# Nanobody substitutions against a Streptomyces DUF302 protein

The target was a DUF302 domain-containing protein from Streptomyces.

Target sequence: MTAPRTITLSTVDHGNVTVPEPSWCTGHDGQQPGHRVDIVHKGPDIVLGFLGAEVLAAGLAQCPFTTVAGPELGGPTVGVSVYPPGRVLTPVALYDLAATLDTYADRLRALADELTAILAGGEH

Starting nanobody, numbered sequentially along the chain: QVQLVETGGGLVQPGGSLRLSCTASGFNFSNFAMNWVRQAPGKGLEWLSGINAGSYFKSYADSVKGRFTISRDNAKNTLYLQMNSLQPDDTAVYFCARDAFPFGGFYLDYLAYWGQGTQVTVSS

All structures and effects on binding were computed, and none was tested by experiment.

## 1. F57R+F103S

The candidate carrying F57R in CDR2 and F103S in CDR3 scored below the starting nanobody, which remained the parent. Neither sequence could be placed reliably on the target, so there were no contacts to explain the difference.

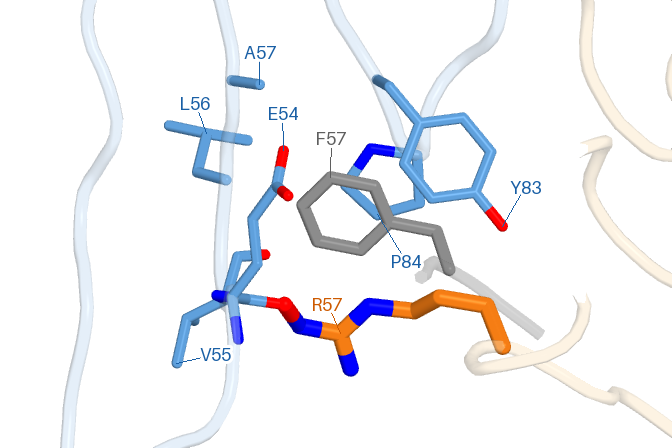
F57R near target Glu54, Val55, Tyr83 and Pro84, with the old side chain in gray, the new one in orange and target residues in blue. These views use one predicted model apiece and draw its polar contacts as dashes; the text goes by what most predictions agree on, which may be fewer bonds.

## 2. F103L

F103L came out ahead in the prediction and became the parent. The model now settled on a binding position, with binder Leu103 against target Val40 and Val88 and its backbone hydrogen-bonded to target Tyr83. Leucine may have fitted this hydrophobic patch more easily than the larger, rigid phenyl ring.

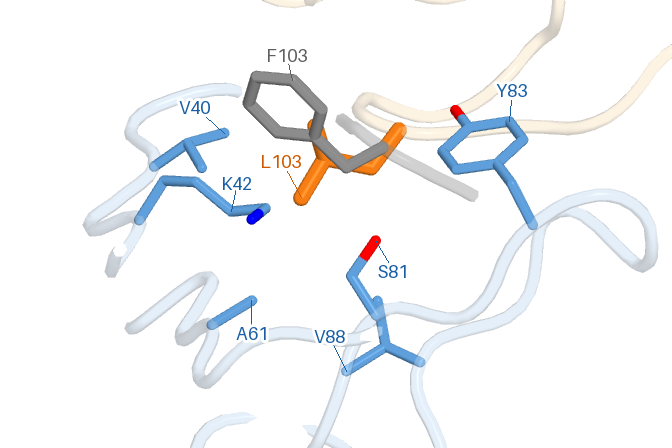
F103L among target Val40, Tyr83 and Val88.

## 3. L103V+F106W

L103V+F106W scored about level with the parent and was not kept. Binder Val103 retained the contacts with target Val88 and Tyr83 but touched Ala61 in place of Val40. Binder Trp106 lay against target Tyr83, as phenylalanine had, and added packing and a hydrogen bond to the backbone at target Pro84. Binder Arg98 also gained a salt bridge to target Asp38. The extra contacts brought no net benefit, though one substitution could have offset the other.

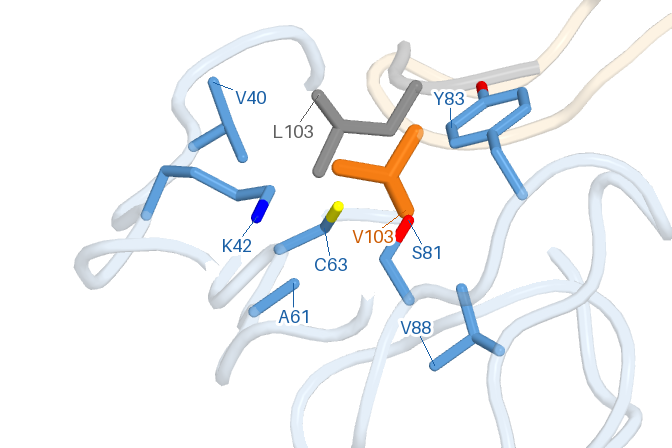
L103V with target Val40, Ala61, Tyr83 and Val88.

## 4. G105P

The modelled interaction got stronger with G105P, which was carried forward. In CDR3, Gly105 had only grazed target Gly86, and proline made similarly light contact with target Pro85, Gly86 and Arg87. Elsewhere, binder Asn31 gained a hydrogen bond to the backbone of target Asp38, and binder Tyr56 reached target Val47. Proline restricts the backbone, so it may have helped by holding the loop in a suitable shape.

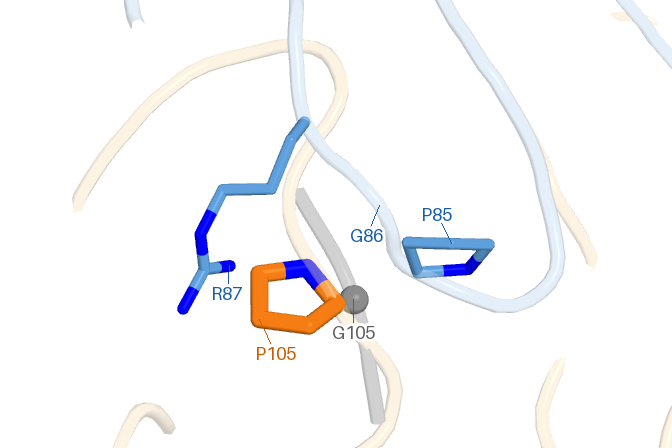
G105P beside target Pro85, Gly86 and Arg87.

## 5. F57K

F57K gave a far poorer predicted binder and was dropped. Binder Phe57 had rested against target Glu54, Val55, Tyr83 and Pro84, whereas the lysine candidate had no reliable placement at all. This largely nonpolar surface probably needed the broad hydrophobic ring, and a possible charge pair with target Glu54 was apparently no substitute.

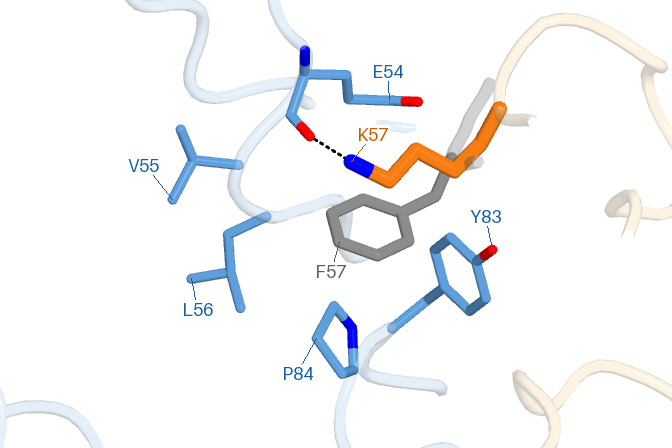
F57K facing target Glu54, Val55, Tyr83 and Pro84.

## 6. K58T+A112G

K58T+A112G came out behind in the prediction, leaving the parent unchanged. Neither binder position made a consistent target contact before or after. However, binder Leu103 lost its packing against target Val40 and Val88, and binder Asn31 lost its bond to the backbone of target Asp38, while other contacts appeared. An indirect effect on loop shape was plausible, but could not be assigned to either substitution.

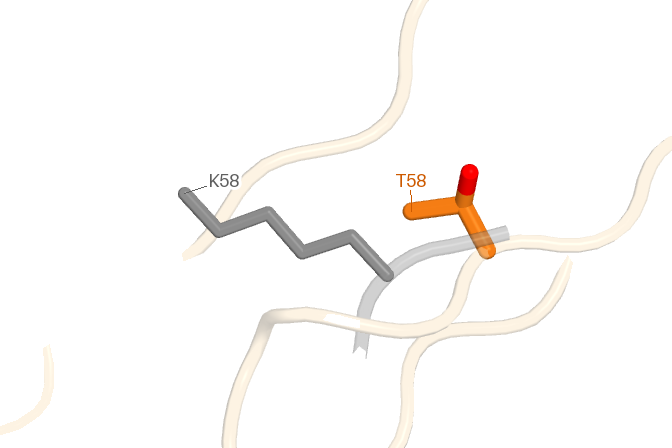
K58T, with no target residue near enough to be drawn.

## 7. A53D+G54R

With A53D+G54R, the candidate was predicted to bind more tightly, and it became the parent. These CDR2 positions had made no lasting contact with the target. Now binder Asp53 formed a salt bridge with target Lys42, while binder Arg54 formed one with target Asp45 and hydrogen-bonded to the backbone of target Gly43. Binder Ser30 and Asn31 also gained hydrogen bonds to target Lys42.

The complementary charges seemed to outweigh the cost of bringing arginine close to that lysine, although this candidate alone could not separate the two substitutions.

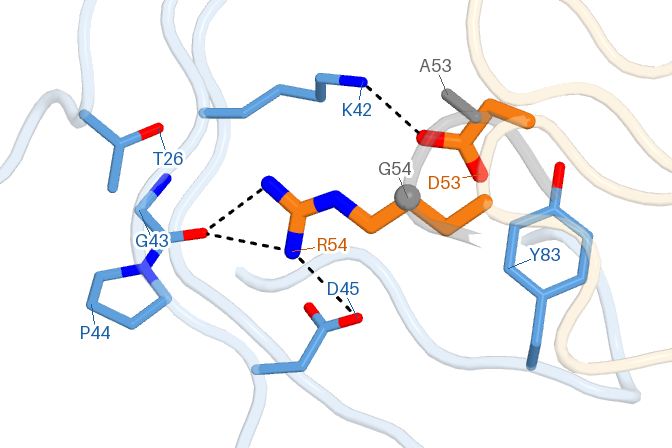
A53D+G54R alongside target Lys42, Gly43 and Asp45.

## 8. F101H

F101H scored below the parent and was set aside. Both residues at this CDR3 position lay against target Val68 and Leu73, so the contact partners did not account for the drop. Histidine is smaller and more polar than phenylalanine, and was probably a poorer match for these aliphatic side chains.

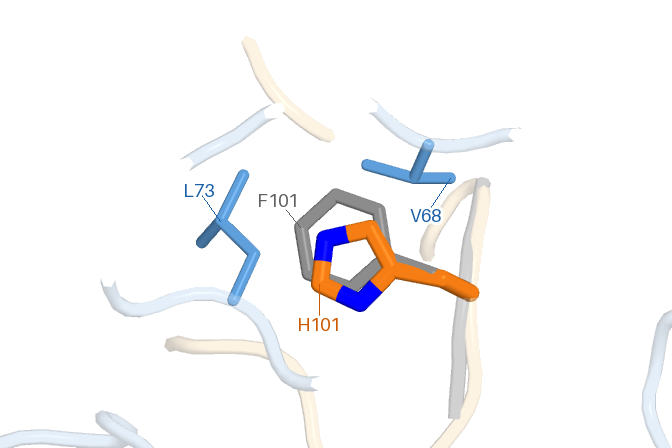
F101H next to target Val68 and Leu73.

## 9. D53N

D53N made the modelled interaction far weaker, and the parent kept Asp53. The salt bridge to target Lys42 disappeared, leaving binder Asn53 only brushing target Tyr83. Hydrogen bonds from binder Ser30 and Asn31 to the same lysine went too. Since asparagine is nearly the same shape as aspartate, the result pointed to the negative charge as an anchor for this polar network.

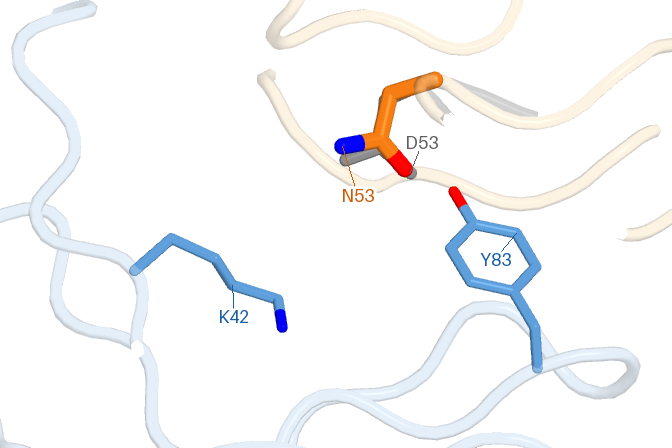
D53N with target Lys42 and Tyr83.

## 10. P105H

The P105H candidate was predicted to bind more weakly and was not retained. Binder Pro105 had been packed against target Arg87 in this parent, while histidine only skimmed target Pro85, Gly86 and Arg87. Proline had now outscored both a smaller and a larger residue, consistent with a benefit from its constrained backbone.

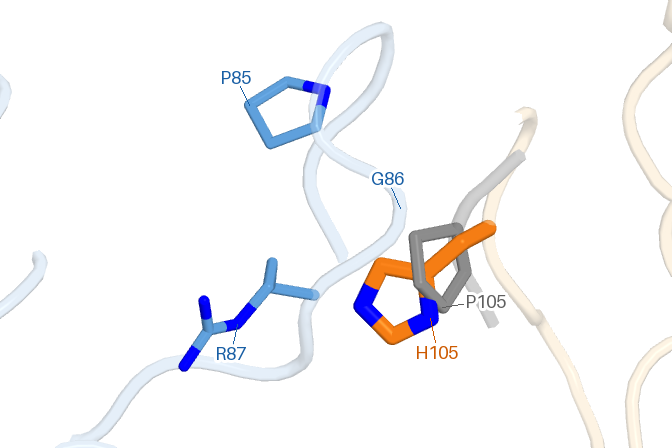
P105H near target Pro85, Gly86 and Arg87.

## 11. P102L

P102L fell far behind the parent in the prediction and was discarded. In CDR3, Pro102 had contacted target Asp38, Val40 and Cys63. Leucine exchanged the Asp38 contact for one with target Lys42, and the existing hydrogen bonds from binder Ser30 and Asn31 to that lysine were lost, although Asn31 made a new one through its backbone. The larger side chain may have crowded the lysine, or the loop may have needed proline's rigidity.

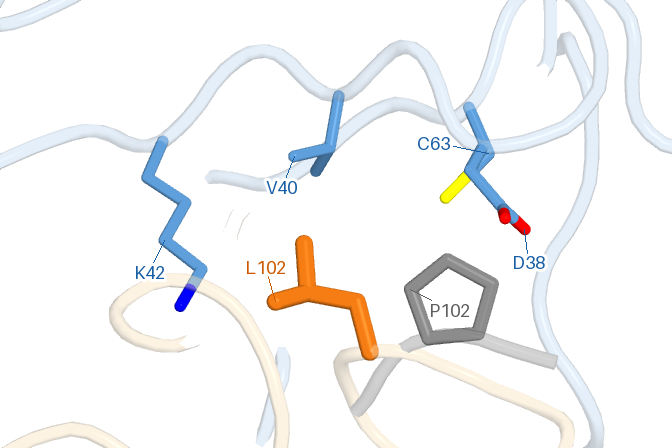
P102L among target Asp38, Val40, Lys42 and Cys63.

## 12. R54W

R54W produced a poorer predicted binder, so arginine stayed. Binder Trp54 found no stable contact to replace the salt bridge with target Asp45 or the hydrogen bond to the backbone of target Gly43. Binder Ser30 and Asn31 also lost their bonds to target Lys42. Aromatic bulk appeared to offer little on this polar stretch.

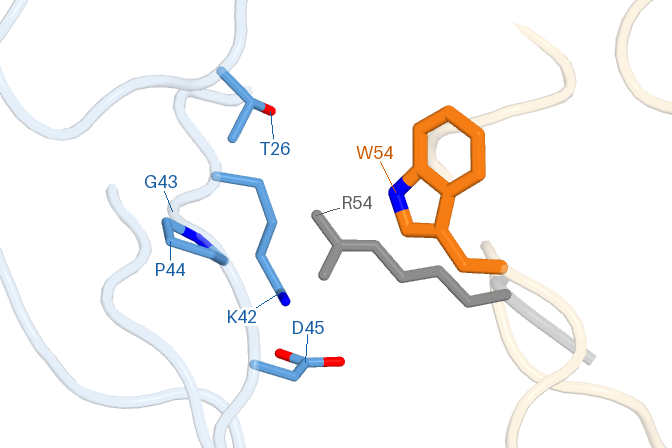
R54W beside target Lys42, Gly43 and Asp45.

## 13. R54S

R54S scored below the parent and was also dropped. Like tryptophan, binder Ser54 kept none of arginine's contacts, and the backbone bond from binder Ser30 to target Lys42 was again lost. With both a large aromatic and a small polar residue falling short, arginine's advantage probably lay in its positive charge and its reach toward target Asp45.

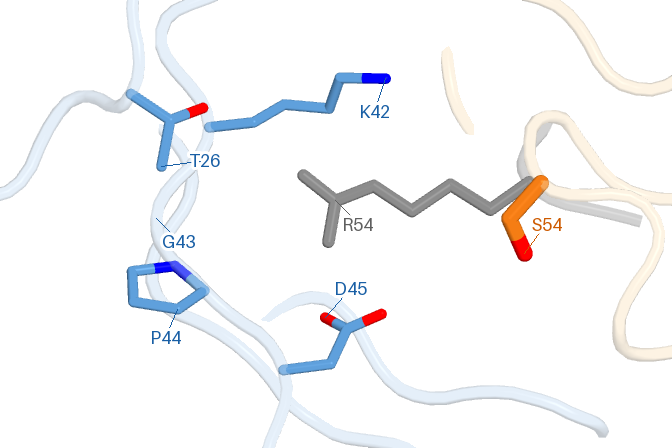
R54S beside target Lys42, Gly43 and Asp45.

## 14. S30D

S30D scored above the parent and replaced it. In CDR1, Asp30 preserved serine's backbone hydrogen bond to target Lys42 and added packing against target Gln31. Its binder neighbor Asn31 gained hydrogen bonds to target Gln31 and the backbone of target Asp38, though some CDR2 packing was lost. Aspartate may have helped seat CDR1 on this polar surface, with its charge suiting the nearby lysine.

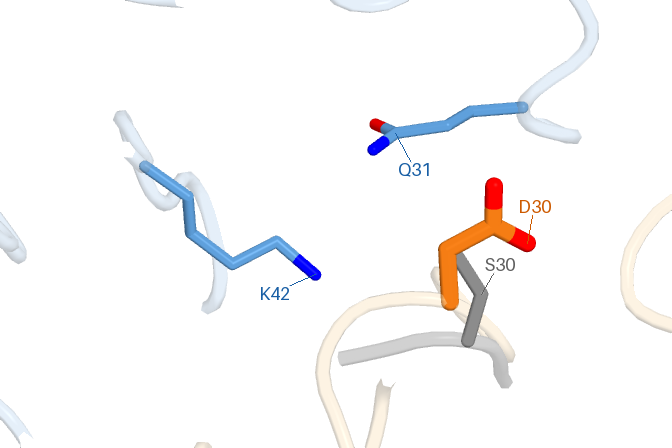
S30D with target Gln31 and Lys42.

## 15. G26W

G26W left predicted binding about the same, and the parent was retained. Gly26 in CDR1 had made only glancing contact with target Val12, Gln32, Pro33 and Gly34. Tryptophan settled against target Val12, but binder Leu103 lost its contact with target Val40. The added hydrophobic surface brought no evident gain.

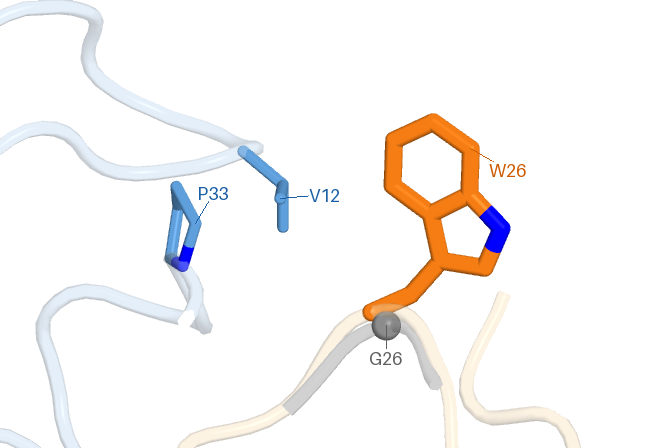
G26W near target Val12 and Pro33.

## 16. N52D+D53A

N52D+D53A was predicted to bind far more weakly and was not carried forward. The pair moved the negative charge back one place in CDR2. Binder Asp52 lay against target Tyr83, as asparagine had, but did not take over the salt bridge to target Lys42 that Ala53 could no longer make. Binder Asp30 also lost its contacts with target Gln31 and Lys42. Given D53N, removal of the charge at position 53 was a likely cause, although N52D may have contributed.

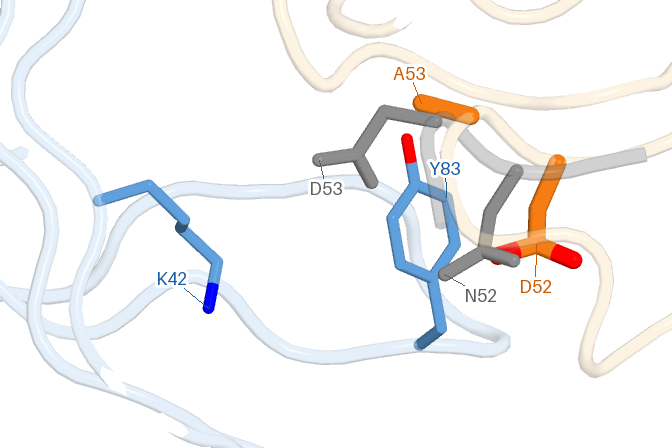
N52D+D53A with target Lys42 and Tyr83.

## 17. Y56H

Y56H yielded a better predicted binder, which became the parent. In CDR2, His56 kept tyrosine's packing against target Asp45 and Val47 and added a hydrogen bond to Asp45, while binder Arg54 lost one to target Thr26. The smaller ring probably placed a hydrogen-bond donor where the target carboxylate could use it.

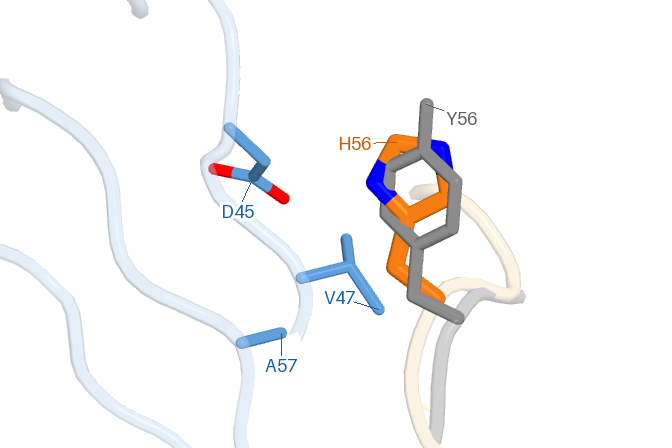
Y56H facing target Asp45, Val47 and Ala57.

## 18. N31L

With N31L, the modelled interaction became far weaker, and the substitution was rejected. Binder Asn31 had hydrogen-bonded to target Gln31, Lys42 and the backbone of Asp38 while touching Val40. Leucine lay against target Val40 and Lys42, but its side chain could make none of those bonds. Despite its similar size, it probably left polar target groups without partners.

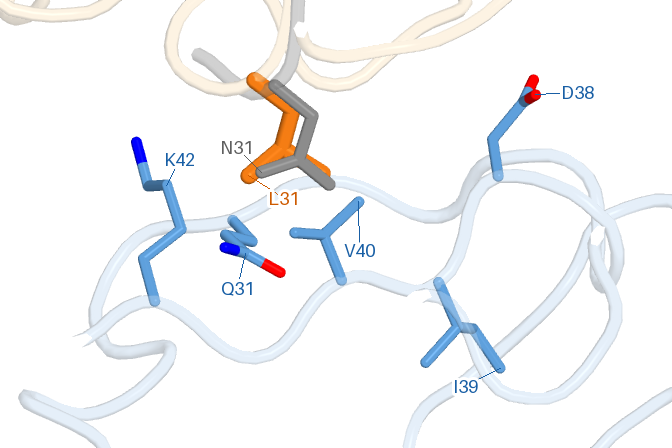
N31L among target Gln31, Asp38, Val40 and Lys42.

## The final design

The best design was candidate 17, carrying S30D+A53D+G54R+Y56H+F103L+G105P. It scored far above the starting nanobody, and its interface was predicted with confidence.

Final sequence: QVQLVETGGGLVQPGGSLRLSCTASGFNFDNFAMNWVRQAPGKGLEWLSGINDRSHFKSYADSVKGRFTISRDNAKNTLYLQMNSLQPDDTAVYFCARDAFPLGPFYLDYLAYWGQGTQVTVSS

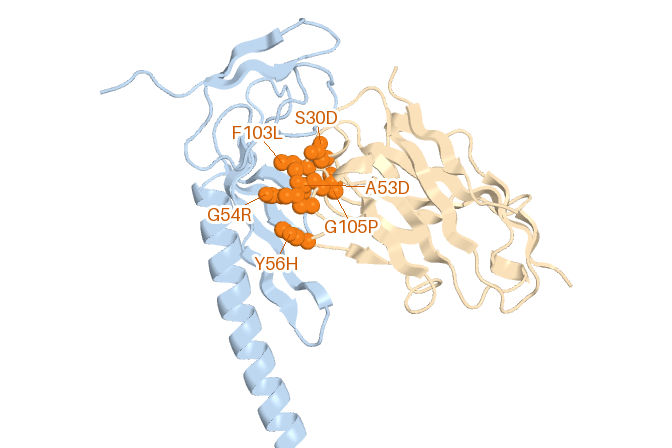
The whole final complex, with the target in pale blue, the binder in pale orange and side chains that differ from the start as orange spheres.

## What this target wants from a binder

Around target Lys42 and Asp45, the predictions favored a precisely placed polar network. Binder Asp53 supplied a negative charge for the lysine, and binder Asn31 linked it to target Gln31 and Asp38, with binder Asp30 alongside. Target Asp45 was best served by a long, positive side chain at binder position 54 and a hydrogen-bonding histidine at 56.

On the nonpolar surfaces, the predictions favored binder Phe57 against target Val55, Tyr83 and Pro84, binder Phe101 against target Val68, and an aliphatic residue such as binder Leu103 near target Val40 and Val88. Proline was preferred at binder positions 102 and 105, possibly because it shaped CDR3.

The predictions argued most strongly against removing the charge of binder Asp53, making Asn31 hydrophobic, putting a charge in place of Phe57 or replacing Pro102 with leucine. They also disfavored a polar ring at binder position 101 and uncharged replacements for Arg54. Candidates with tryptophan at binder position 26 or 106 gained contacts without coming out ahead, suggesting that matching the local chemistry mattered more than adding bulk.